Our target is FliJ, a flagellar protein from Rhodobacterales, and our binder is a nanobody. Every structure and binding effect here is a computed estimate that experiments would still have to confirm.

The target sequence: MSGRHADLARLTGMVYRLRQSEMQALRAEEQKLRAALAEMDESRRASARTNHDRPERRASGADVAWQAWLDARQRTLNMELARLLARKEPVEHRLRQAFGRDRAARELEKRAGKTARARHSGQEWQ

The starting nanobody: QVQLVESGGGLVQAGGSLRLSCAASGRTFSLLIVGWFRQAPGKEREIVGAILLPGGDTYYADSVRGRVTISRDYAQNTVYLQMNSLKPEDTAVYYCAADPEVSPDFLDSLSGADYWGQGTQVTVSS

A model of the two together, with the target as the first chain:
């Protein structure tokens, strides 16, 4: 019977930590994808500078094949990023809900403690 | 969409052990938490413990801490409650319940969680 508010606060805390870990994993995956895309962009810019400075290398079969490989990989990474971003909003929503529920449960626990102490001292609070 | 069936209850002497099972079937992928509750005659239902299905984190009420363990068999969609060092005070009908979220209603009466089992009687003789 007693401690129902404490039970609720512990359960909501467990869920909040779960939702935090889910969001942290998504953020880490996003960082890796964006870093990979940034590396691809720098590689492309570096290749463009090299080709500009050395015209004899322009439009070679090896250069064209390498650009095609970069394009295909960039498309794959952009698709992965898009799928991850689509997952991010519902996860963030659930995290916000879990935080609010945990905060409310902790407030109820605090109020129950204050009411018990006030009744013990002969005072009642409303 | 989800059915829960408890089993494993019975008569046991004080100091003994029992393992209760909660078999889940149907659309179980949406569930977040499975809880074990108990209700003795003339008393309010109380939580015994719970397990978060993602990650397997567990919670135990203070009245049973150290004497019970909740575990899950993912292959069989079954949650167990292992009870040791049983006391006559543990005599009750034990229920499993499941919910896609943890809310204030989860700890309320039998109408709190979305899904409930039928209950299994545990009787501990002195």
């Amino acid at each position: 019977m007693s401690g129902r508010h404490a039970d609720l606060a512990r359960l909501t805390g467990m869920v909040y930590r779960l939702r935090q870990s889910e969001m942290q994993a998504l953020r880490a995956e996003e960082q890796k994808l964006r870093a990979a895309l940034a590396e691809m962009d720098e590689s492309r810019r570096a290749s463009a500078r090299t080709n500009h400075d050395r015209p004899e290398r322009r439009a070679s079969g090896a250069d064209v094949a390498w650009q095609a490989w970069l394009d295909a990989r960039q498309r794959t990474l952009n698709m992965e990023l898009a799928r991850l971003l689509a997952r991010k909003e519902p996860v963030e929503h659930r995290l916000r809900q879990a935080f609010g529920r945990d905060r409310a449960a902790r407030e109820l626990e605090k109020r129950a403690g204050k009411t018990a102490r006030a009744r013990h001292s002969g005072q009642e609070w409303q | 969409q989800v059915q829960l069936v408890e089993s494993g209850g019975g008569l046991v002497q004080a100091g003994g052990s029992l393992r209760l099972s909660c078999a889940a079937s149907g659309r179980t992928f949406s569930l977040l938490i499975v809880g074990w509750f108990r209700q003795a005659p003339g008393k309010e239902r109380e939580i015994v413990g719970a397990i978060l299905l993602p990650g397997g984190d567990t919670y135990y009420a203070d009245s049973v801490r150290g004497r019970v363990t909740i575990s899950r068999d993912y292959a069989q969609n079954t949650v167990y409650l292992q009870m040791n060092s049983l006391k006559p005070e543990d005599t009750a009908v034990y229920y499993c319940a499941a919910d896609p979220e943890v809310s204030p209603d989860f700890l309320d009466s039998l109408s709190g969680a979305d899904y409930w089992g039928q209950g299994t009687q545990v009787t501990v003789s002195s």

We number each chain sequentially, without an antibody scheme. The nanobody lies along a helical face of FliJ. From CDR3, V102, P104, F106 and L107 cover the target's L8, L11 and V15, while CDR1's L32 also meets V15. From CDR2, L52 and P54 reach the target's L18, and Y59 hydrogen-bonds to its D7. Salt bridges ring this greasy core: binder E44 and D108 with target R4, binder D62 with target R10, and binder E101 with target R19 and R101.

Each candidate makes swaps in the running best and is compared with it.

## Candidate 1: position 106

We begin in CDR3 with F106→I, and computed binding goes down. The phenylalanine rests on the target's L11, whereas isoleucine only grazes L8, and binder E44 loses its salt bridge. Being hydrophobic seems insufficient here without the ring's reach. We keep the starting design.

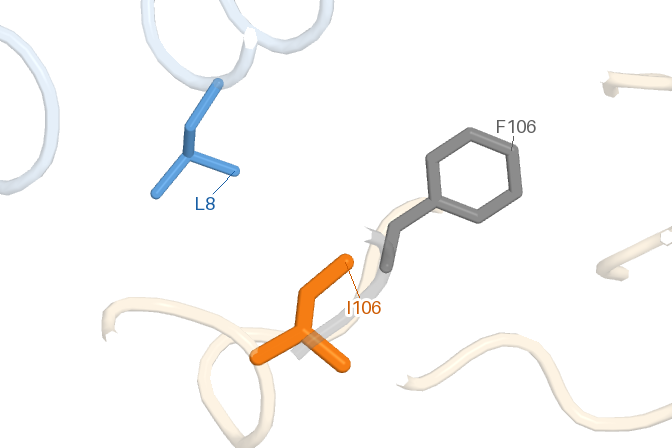
F106→I beside target L8, with the old side chain gray, the new one orange and target residues blue. The close-ups each come from a single predicted structure, whose polar contacts are dashed; the text goes by what most predictions agree on, which may be fewer bonds.

## Candidate 2: positions 50, 54 and 59

With A50→Q, P54→Y and Y59→D in CDR2, the nanobody is far less likely to bind, by the model. No reliable pose emerges. Aspartate would put negative charge near the target's D7 and give up tyrosine's packing on R10, L11 and M14, though any of the swaps could be responsible.

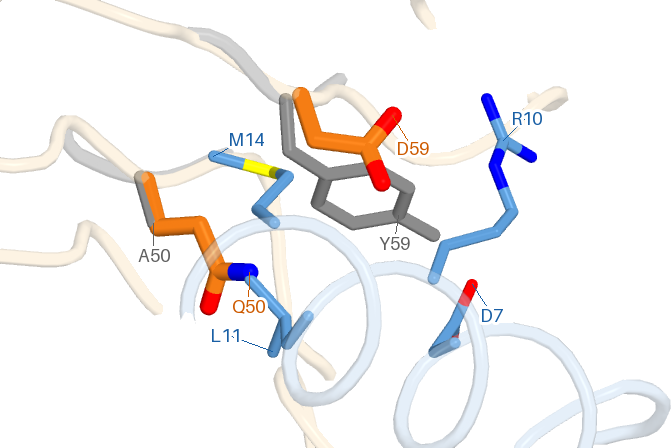
Y59→D and A50→Q with target D7, R10, L11 and M14.

## Candidate 3: position 110

Next is L110→E in CDR3, and computed binding goes up. Neither side chain holds a steady contact with FliJ, and binder V102 and P104 actually lose some packing, so the contacts don't explain the gain. This becomes the running best.

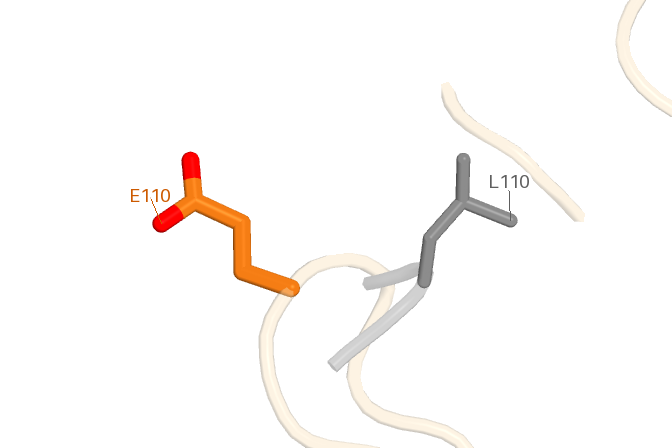
L110→E, with no target residue near enough to draw.

## Candidate 4: positions 59, 101 and 102

Combine Y59→T, E101→S and V102→Y, and computed binding drops sharply. The model cannot place the nanobody with confidence. Threonine is much shorter than tyrosine, serine cannot form salt bridges with the target's R19 and R101, and a bulky ring replaces the valine on its V15. We can't separate these effects.

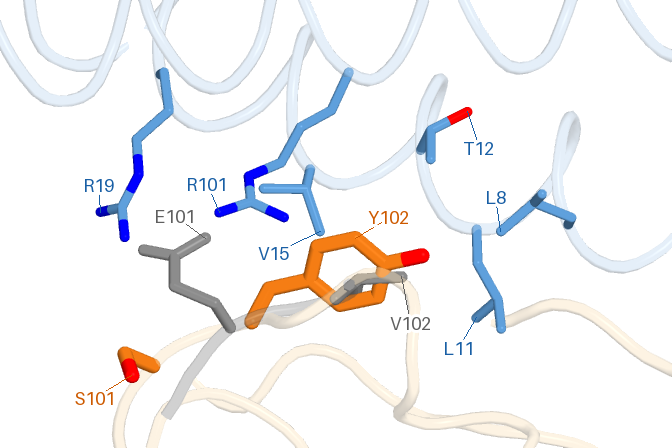
V102→Y and E101→S amid target L11, V15, R19 and R101.

## Candidate 5: position 52

L52→S, alone in CDR2, makes binding much less likely, by the model. Leucine spans the target's M14, V15 and L18, but small, polar serine retains only L18. Binder L32, P54 and Y59 lose contacts while I33 and F37 gain some, suggesting that the interface shifts without this hydrophobic support.

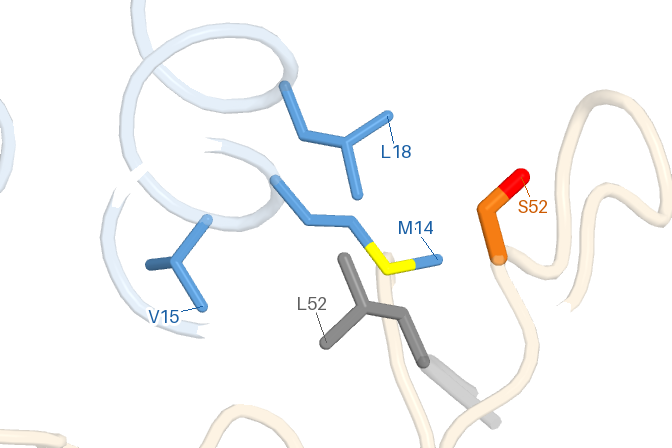
L52→S facing target M14, V15 and L18.

## Candidate 6: positions 54, 103 and 109

For P54→V, S103→I and S109→D, computed binding falls. I103 gains packing on the target's L11, but V54 lets go of L18, and D109 loses serine's faint touch on R4. Binder L32 and L52 also leave the target's V15, losses that may outweigh the new packing.

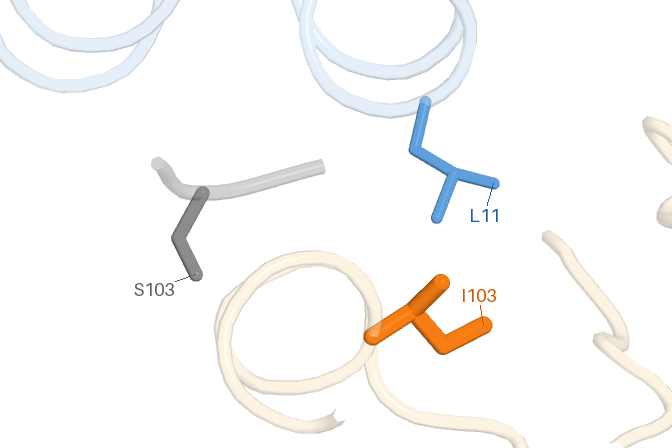
S103→I next to target L11.

## Candidate 7: position 54

Now P54→L comes by itself, and computed binding goes down steeply. Proline packs against the target's L18, yet leucine, a natural partner for another leucine, yields no dependable pose. Perhaps proline's compact, rigid ring shapes CDR2, which would fit the losses in the earlier candidates that replace it.

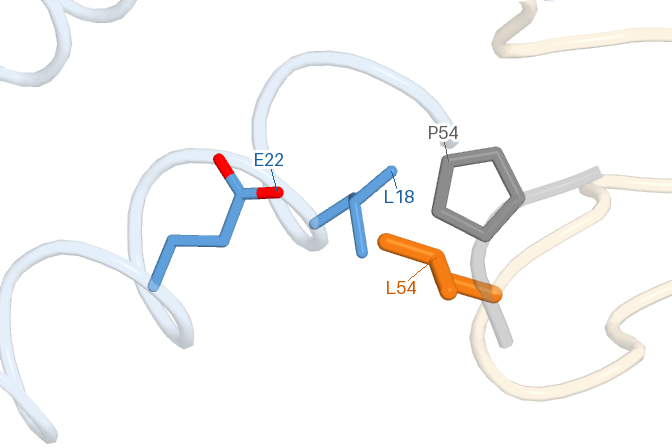
P54→L near target L18 and E22.

## Candidate 8: positions 52, 58 and 102

Taking L52→Y, T58→F and V102→W together leaves the design far less likely to bind, by the model. Its placement becomes uncertain. Binder L52 and V102 both sit against the target's V15, and T58 skims M14, so three added aromatics may overcrowd this stretch.

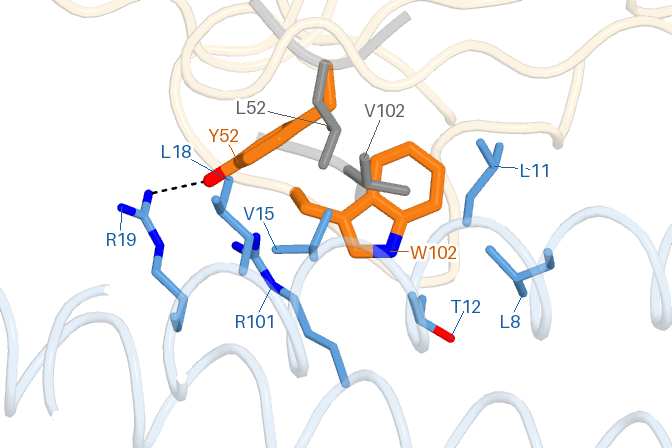
V102→W and L52→Y around target L11, V15, L18 and R19.

## Candidate 9: position 107

The single CDR3 swap L107→A brings a large fall in computed binding. Leucine packs against the target's R4, D7, L8 and L11, and its backbone hydrogen-bonds to R4. With just a methyl group left, no convincing pose remains, which suggests that this side chain anchors the loop.

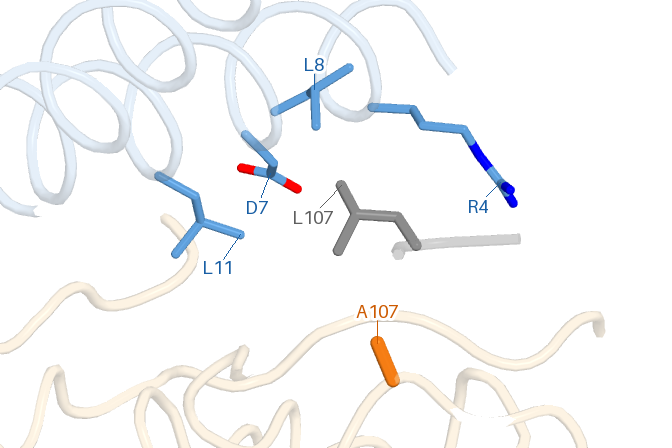
L107→A opposite target R4, D7, L8 and L11.

## Candidate 10: positions 54, 102 and 107

With P54→K, V102→G and L107→R, computed binding again goes far down. The model settles on no clear arrangement. Three nonpolar contacts are altered at once, and arginine would bring positive charge toward the target's R4, so there are several plausible causes.

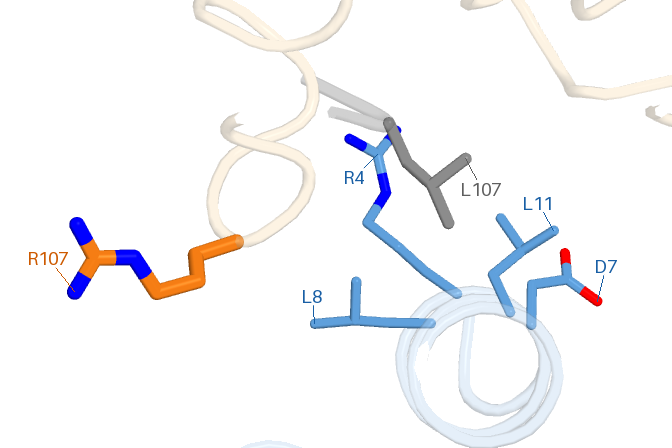
L107→R with target R4, D7, L8 and L11.

## Candidate 11: position 107

Try L107→G, and the nanobody is much less likely to bind, by the model. As with alanine, the pose is unresolved. Glycine could still make the backbone hydrogen bond to the target's R4, so that bond apparently needs side-chain packing beside it.

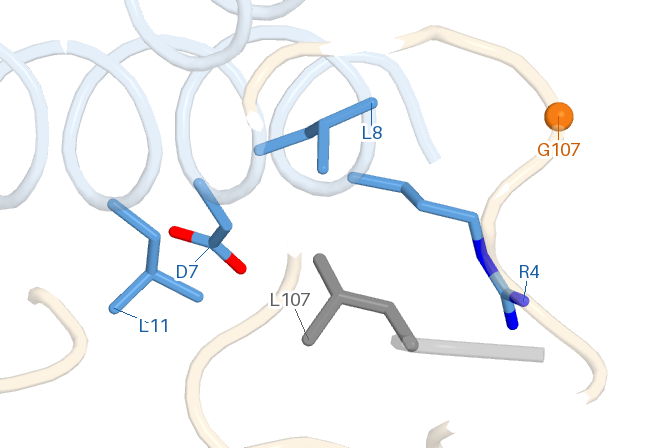
L107→G across from target R4, D7, L8 and L11.

## Candidate 12: positions 57 and 108

D57→P in CDR2 and D108→P in CDR3 send computed binding sharply down. In the running best, these aspartates only brush the target's M14 and R4, respectively, so lost contacts hardly explain why no trustworthy pose appears. The prolines may distort the loops.

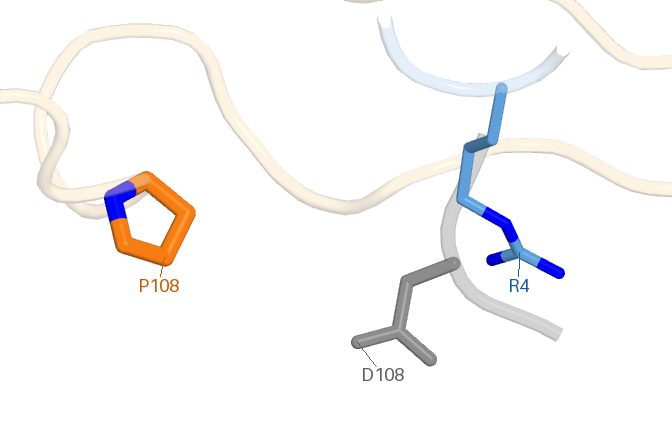
D108→P near target R4.

## Candidate 13: positions 102 and 107

Pair V102→L with L107→V, and the design is more likely to bind, by the model. The longer L102 keeps the target's V15 and adds L11 and T12. The shorter V107 gives up L11 but retains R4, D7, L8 and the backbone hydrogen bond. The two seem complementary, though neither is tested alone. Both enter the running best.

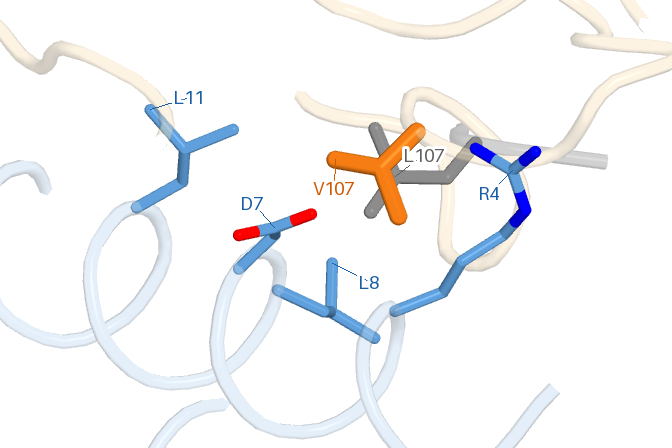
L107→V against target R4, D7, L8 and L11.

## Candidate 14: positions 55, 104 and 106

With G55→N, P104→L and F106→W, computed binding rises. N55 reaches the target's L18, where glycine has no lasting contact. Binder P104 only grazes L8, but leucine packs there and on the target's R101, A104 and A105. W106 keeps an aromatic ring on L11. The broader interface plausibly helps, but no one swap can claim the credit. All three carry forward.

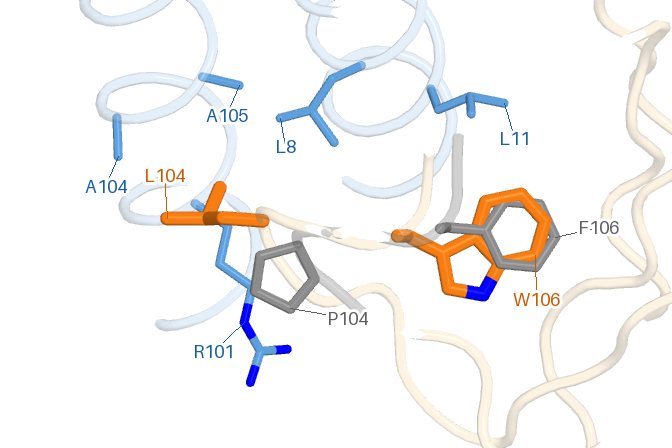
P104→L and F106→W among target L8, L11, R101, A104 and A105.

## Candidate 15: positions 32 and 107

L32→R with V107→P makes the nanobody far less likely to bind, by the model. No well-defined complex is predicted. Arginine puts a charge where leucine meets the target's nonpolar V15, and proline constrains the backbone that bonds to R4. Either could be the cause.

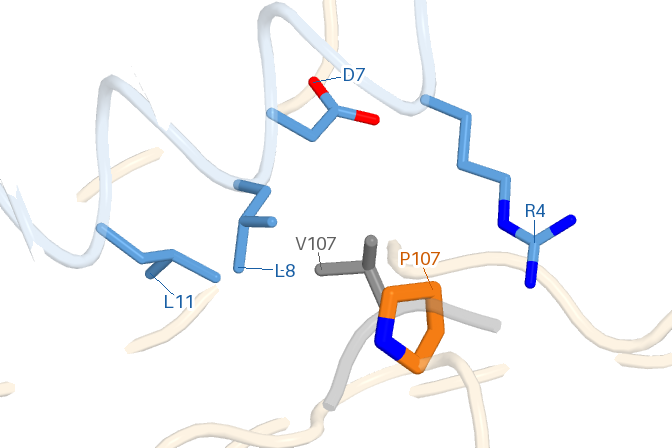
V107→P alongside target R4, D7, L8 and L11.

## Candidate 16: position 59

For Y59→R in CDR2, computed binding goes down. Arginine still packs on the target's R10, L11 and M14, but loses the hydrogen bond and packing with D7 and sits near the like-charged R10. Both changes probably count against it, and the tyrosine stays.

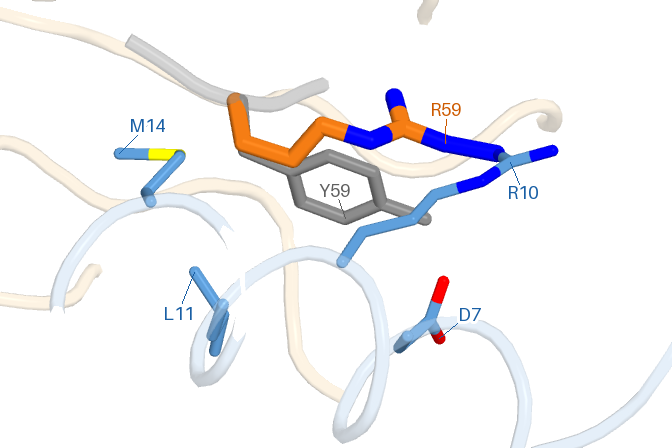
Y59→R with target D7, R10, L11 and M14.

## The overall best

Candidate 14 is our best design, carrying G55→N, V102→L, P104→L, F106→W, L107→V and L110→E. Its computed binding is far above the start's, though the predicted interface is only moderately confident.

Its sequence: QVQLVESGGGLVQAGGSLRLSCAASGRTFSLLIVGWFRQAPGKEREIVGAILLPNGDTYYADSVRGRVTISRDYAQNTVYLQMNSLKPEDTAVYYCAADPELSLDWVDSESGADYWGQGTQVTVSS

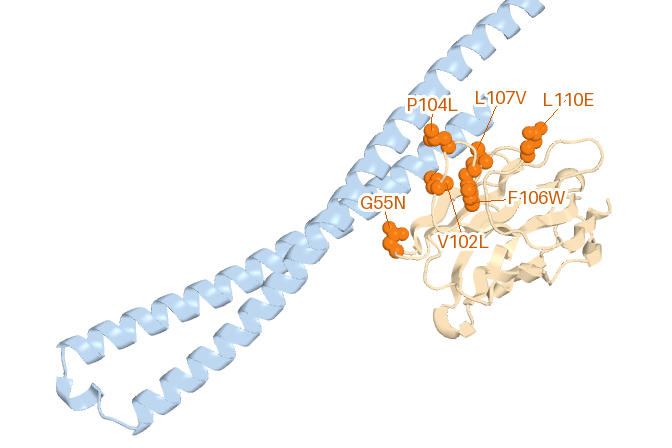
The whole final complex, with FliJ pale blue, the nanobody pale orange and side chains that differ from the start as orange spheres.

So what does FliJ want? The predictions favor close, nonpolar coverage of its L8, L11, M14, V15 and L18. In the binder's CDR3, that means leucines at 102 and 104, an aromatic at 106, and leucine or valine at 107, with valine tested only alongside L102. In CDR2, they favor leucine at 52, proline at 54 and tyrosine at 59, which both packs and hydrogen-bonds to the target's D7. At the edges, the best design keeps L32 on the target's V15, and E44 and E101 paired with target arginines. Glutamate at 110 is favored too, for unclear reasons.

The predictions disfavor tiny side chains at 52 or 107, replacing P54, and positive charge at 59. With less certainty, since those swaps come in groups, they also argue against crowding aromatics around the target's V15 and adding prolines to the binding loops.